The starting design is an 83-residue helical minibinder that lays its first and third helices against the major strawberry allergen Fra a 1-2-like protein of Malania oleifera.

Target: MGVMRYSQENTSPVPPARFYRALIRDAHKLVPKLLPAATKSIEILQRVGGAHGTILLICFSDGKQAKHRFDAMDDEKYVCRYTLIEGEVLKSGIESIVYETKFEALADGGSICKRTVEVNATLGAEIQEEEIKASNERAEQLYKAVEAYLLENLTAYA

Starting design: GPLSDPELRSIAREIADILAILRSKGPTRAEIRRLARFIQRLKESGDPSLPELIEQLETILRFFKRRLAEREARGSGSGRRRR

Predicted complex (target, then binder):
Amino acid sequence: MGVMRYSQENTSPVPPARFYRALIRDAHKLVPKLLPAATKSIEILQRVGGAHGTILLICFSDGKQAKHRFDAMDDEKYVCRYTLIEGEVLKSGIESIVYETKFEALADGGSICKRTVEVNATLGAEIQEEEIKASNERAEQLYKAVEAYLLENLTAYA
Amino acid sequence: GPLSDPELRSIAREIADILAILRSKGPTRAEIRRLARFIQRLKESGDPSLPELIEQLETILRFFKRRLAEREARGSGSGRRRR
């Protein structure tokens, strides 16, 4: 079993609470609105008392689908962990991908977003790094789109 | 006194324009001064509905000032220029 980890950080003038609420808590409504060329819809398939265990179905505009399961969500520490449990990328020897996103306050009132990706692959599997890179680039695109929205709507998610 | 709806829409458009420029790579000193002057104009209006917006904008200003100062310090040290 091979495990690979990738990490990425972004800073923003947007406070951690606003960013967390938009990007994490309200993603299912906000993402299709902000990136309609990429994401057609996000549906909640299973809701388990609060966010833990909730399964989301992401329907991409090209007709493909993915499912994410929330493993942990902490609204006080602005941390979310979720697992990709179905998707095209899992067909290439990848058994699971676990994501973690954490927002922390900066002294000046903005935030730093720390995102990690943990890829769990079958021993000897050939990993397509270009697909991992493309996935990370899409995550960055989403982060920037949400940031732009929050800066253009300064009272949203306050 | 309180701002009219057209004035509020004009303020929103100017904020969006300033922030779009500042979000580009490497905010410049000129754009930071533009935001600072805009904030001062809002303060001078005295509109009682603006203090929360002004505080948000001041936070944004501090963030971009820090980013510019950090970039200028790295560029100066990297260049190691004689006077």

From helix 1, L19 and R23 rest on target L151, and R23 also meets target A148. On helix 3, L53, Q56 and L57 gather around target L154, and I60 spans target P13 and L151. Further along, T59, F63 and R66 face the target's strands and the loop holding D108. All structures and outcomes here are computed, and none has been checked by experiment. Each design is compared with the template, the best design so far, and substitutions always refer to the binder.

The first design is F63→M, at a ring that lies against target T11, S12, P13, L106 and D108. It is a poorer predicted binder. The calculation cannot place it reliably on the target, perhaps because a thin, flexible methionine fails to cover the patch as the ring does.

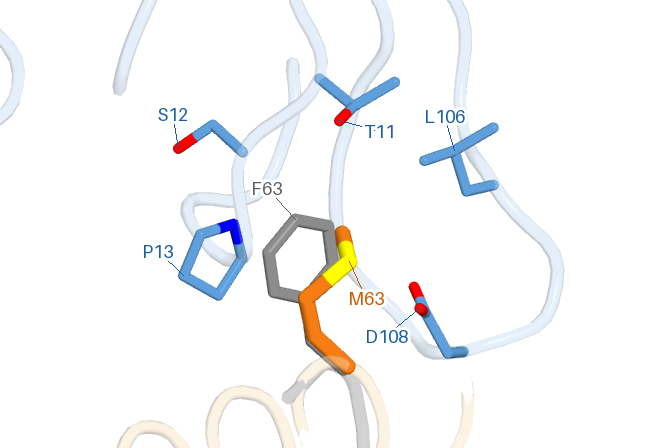
F63→M beside target T11, S12, P13, L106 and D108, with the old side chain gray, the new one orange and target residues blue. Each close-up shows one of several predicted models, with close polar atoms joined by dashes; only those that persist from model to model count as bonds in the text.

S10→A changes a helix 1 serine that makes no lasting contact with the target. Predicted affinity stays about the same. Alanine is equally out of reach, which probably explains the indifference.

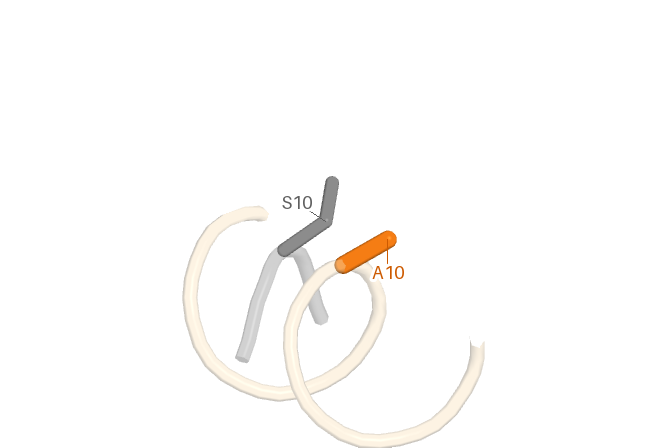
S10→A, with no target residue near enough to draw.

R23→F replaces the arginine resting on target A148 and L151. The calculation disfavors it and settles on no dependable binding mode. Target K144 and E147 lie nearby, so this edge may suit a long side chain with a polar tip better than a ring.

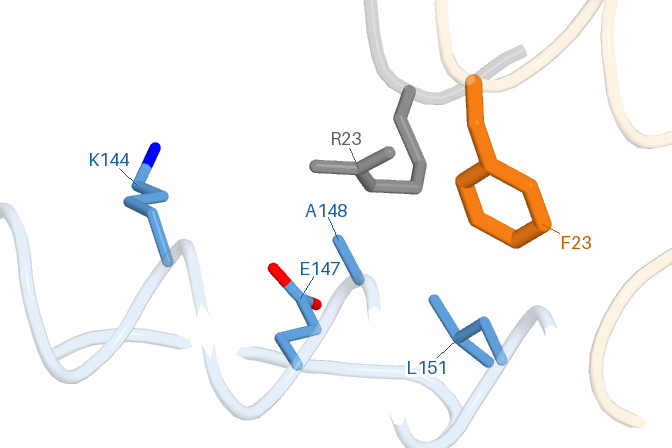
R23→F near target K144, E147, A148 and L151.

R66→K alters the helix 3 residue that forms a salt bridge with target D108. Expected affinity is essentially unchanged, and the template keeps arginine. Lysine only grazes D108, but retaining a positive charge nearby may be enough.

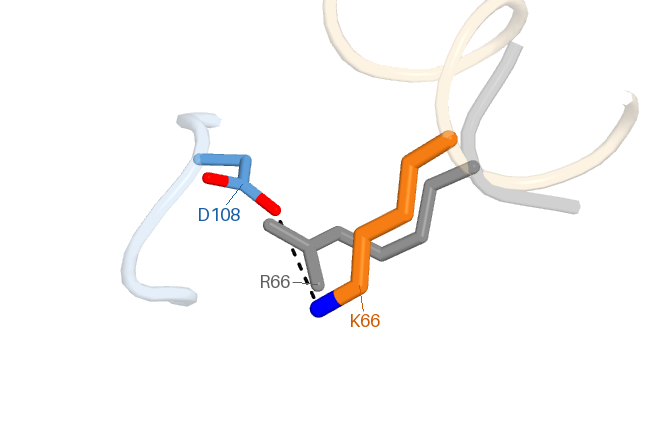
R66→K beside target D108.

L53→M exchanges a helix 3 leucine that leans on target L154. The substitution is expected to enhance affinity and enters the template. Methionine still meets L154, while binder E52 gains contact with target A158 and binder Q56 loses its hydrogen bond to the L154 backbone. The unbranched chain may let this end of the helix settle more comfortably.

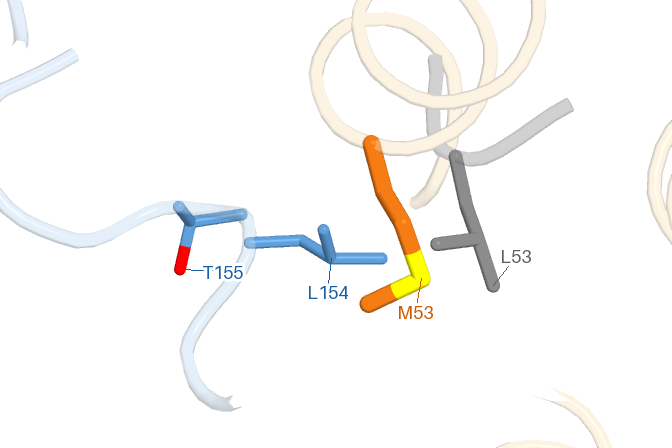
L53→M beside target L154 and T155.

R66→K returns on the new template, where arginine still pairs with target D108. The calculation again has no real preference, and arginine stays. Lysine now lies against D108 without a salt bridge, and binder R23 picks up target E147. The exact pairing at position 66 appears dispensable.

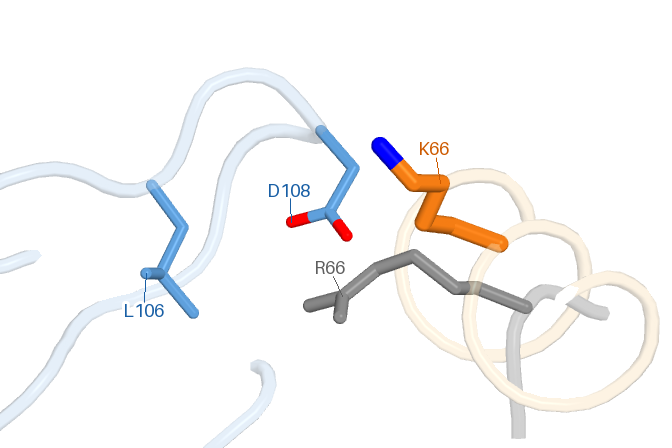
R66→K near target L106 and D108.

R23→Y + R62→Y replaces the arginine on target A148 and L151 along with one that hydrogen-bonds to the backbone of target D108. The pair is strongly disfavored by the calculation, and no reliable complex emerges. The result echoes the earlier ring at position 23, though either substitution, or the combined loss of charge, could be responsible.

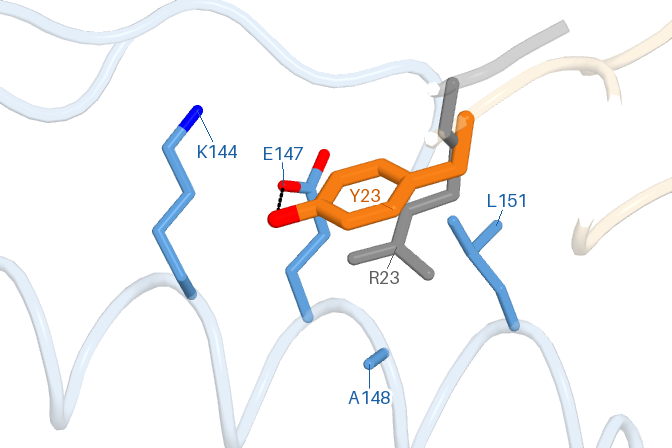
R23→Y near target K144, E147, A148 and L151.

Q56→F changes a helix 3 glutamine that now touches target P15. This is a better predicted binder and becomes the template. The ring lies on target L151 and L154, and the binder shifts: its I15 reaches target L151 and E152, and its L19 reaches target A148. Binder R23 leaves target A148 and L151, and binder E52 leaves target A158. Covering the target's leucines with a large nonpolar group likely outweighs those losses.

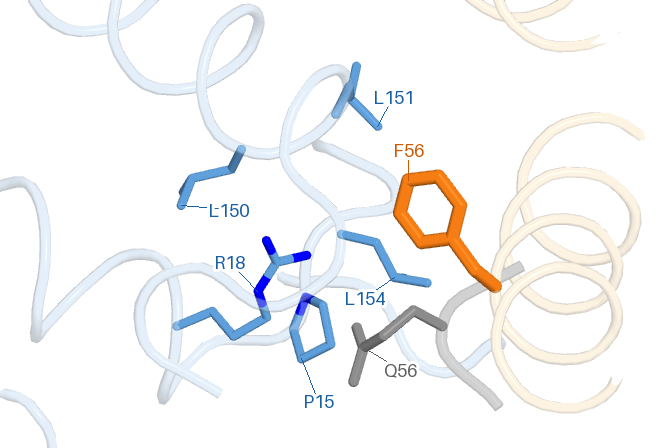
Q56→F among target P15, R18, L150, L151 and L154.

L19→I reshapes the helix 1 side chain sitting on target A148, L151 and E152. The calculation favors it, so it is carried forward. Isoleucine touches the same residues, while binder R23 loses contacts it had acquired with target K144 and E147. The different branching may fit the target helix more snugly, but the contacts alone do not explain the gain.

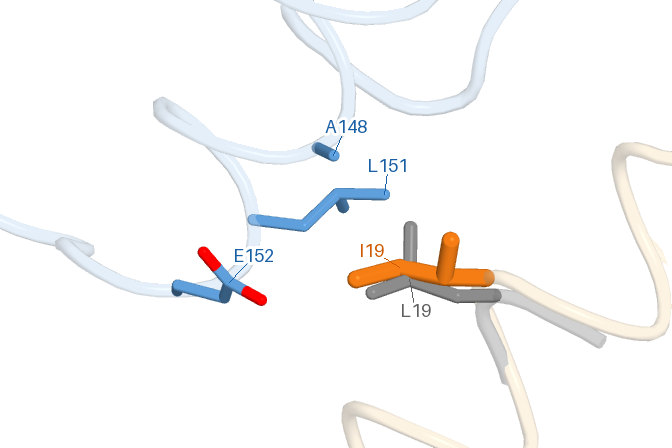
L19→I against target A148, L151 and E152.

A16→K lengthens a helix 1 residue that has no regular partner on the target. Expected affinity hardly moves, and alanine is retained. Lysine just brushes target E152, probably too loosely for the opposite charges to matter.

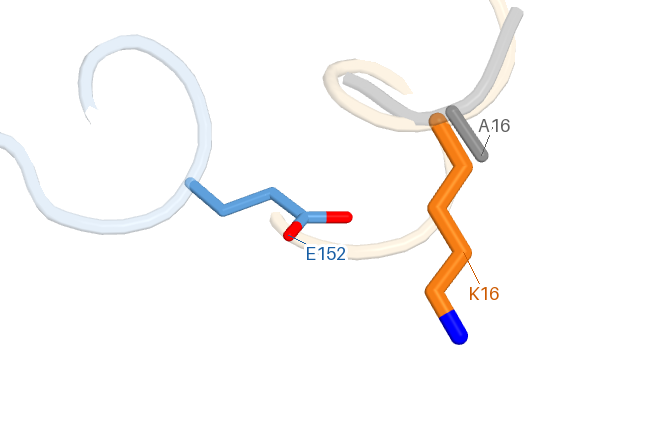
A16→K near target E152.

F63→I revisits the ring, which here covers target T11, S12, P13 and D108. It is expected to reduce affinity sharply, and the binder's placement becomes uncertain. Since methionine also fares poorly, the site seems to need the breadth of a ring as well as nonpolar character.

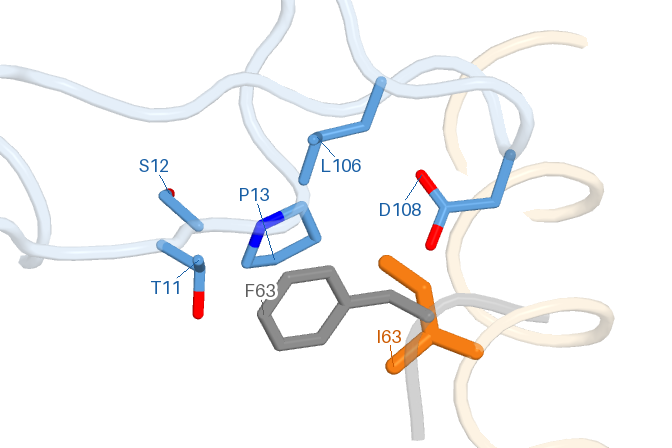
F63→I beside target T11, S12, P13, L106 and D108.

L22→R puts a charge where a helix 1 leucine touches target P13. The design is a much poorer predicted binder. Arginine nonetheless forms a hydrogen bond to the backbone of target T11 and a salt bridge with target E147. Binder F56 gains target V14, while binder R67 loses a hydrogen bond to T11. The new polar contacts may not repay the cost of partly burying a charge and giving up leucine's fit on the proline.

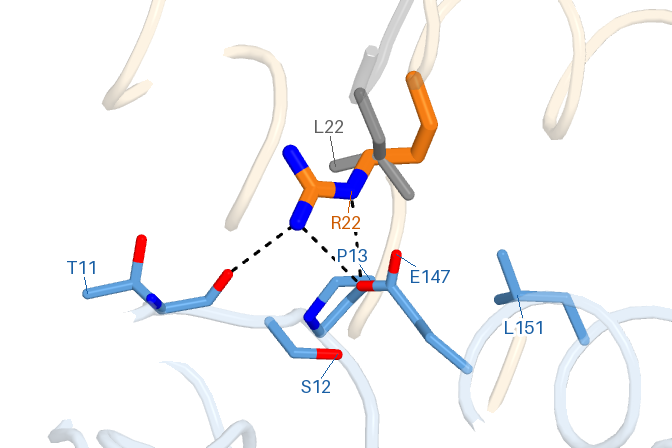
L22→R among target T11, S12, P13, E147 and L151.

L22→R + T59→Y again replaces the leucine on target P13, together with the helix 3 threonine against target G109. The calculation heavily disfavors the combination and finds no convincing placement. Tyrosine may crowd the glycine, but its role is unclear, because the arginine alone is already very costly.

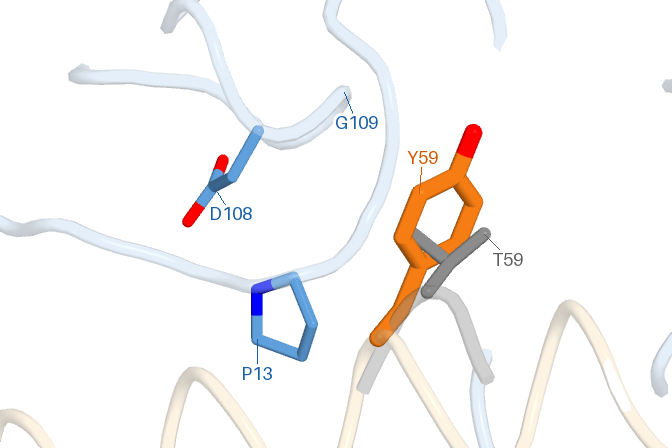
T59→Y near target P13, D108 and G109.

I60→K changes the isoleucine that spans target P13 and L151. A large drop in affinity is expected. No trustworthy arrangement results, plausibly because a charge would sit in the nonpolar middle of the interface.

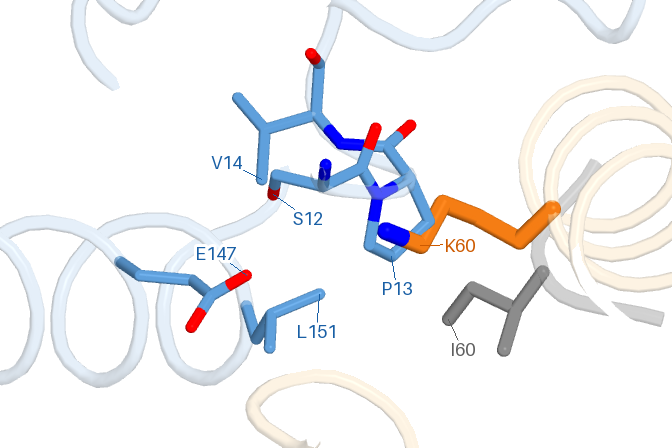
I60→K laid onto the template's pose, with target S12, P13, V14, E147 and L151.

D5→P + I15→T changes an aspartate early in helix 1, with no consistent target contact, and an isoleucine on target L151 and E152. The pair is favored by the calculation, and both join the template. Proline stays clear of the target, while threonine touches target L151 and L154. Binder I18 gains L151, and binder R23 recovers its contact and backbone hydrogen bond with target K144. A smaller residue 15 may let the helix sit closer, or proline may steady its start, but neither effect is isolated.

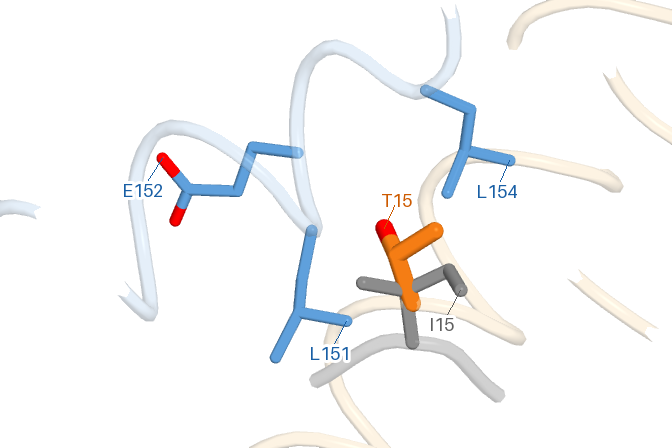
I15→T beside target L151, E152 and L154.

R66→F puts a ring in place of the arginine paired with target D108. Predicted affinity falls steeply. Phenylalanine scarcely reaches D108, and binder R62 no longer rests against that residue. Given that lysine is tolerated, the acidic loop probably prefers a positive, or at least polar, neighbor.

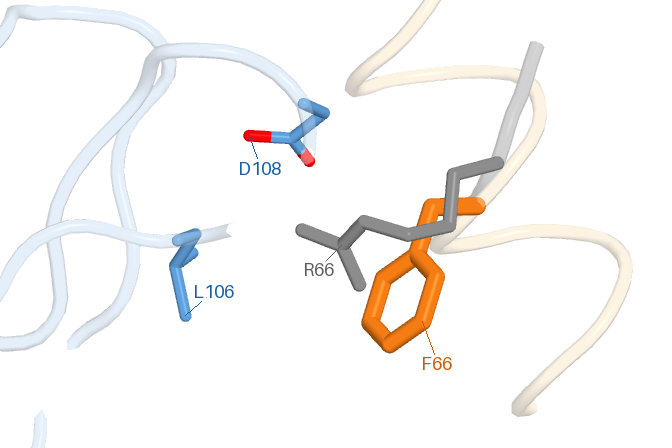
R66→F near target L106 and D108.

The best design overall carries D5→P + I15→T + L19→I + L53→M + Q56→F. It is a far better predicted binder than the start, and its interface is modelled with confidence.

Final design: GPLSPPELRSIARETADIIAILRSKGPTRAEIRRLARFIQRLKESGDPSLPEMIEFLETILRFFKRRLAEREARGSGSGRRRR

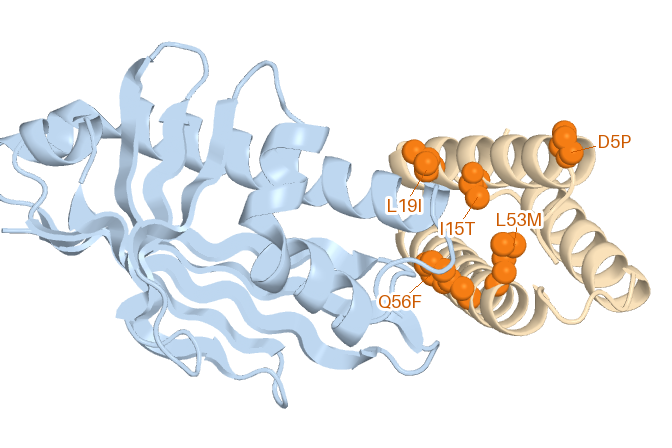
The final complex, with the target pale blue, the binder pale orange and side chains that differ from the start as orange spheres.

The predictions favor a binder that covers target P13, L151 and L154 with nonpolar side chains from both helices. On helix 3, that means methionine at 53, phenylalanine at 56 and isoleucine at 60, with another phenylalanine at 63 over target T11 to P13. On helix 1, they favor isoleucine at 19 and leucine at 22, while threonine at 15 is supported only together with proline at 5. Around this core they favor positive residues: arginine at 23 beside target K144 and E147, and arginine or lysine at 66 beside target D108. Positions 10 and 16 are indifferent to the substitutions tried. The calculations argue against positive charges at 22 and 60, aromatic rings at 23 and 66, and methionine or isoleucine in place of the ring at 63.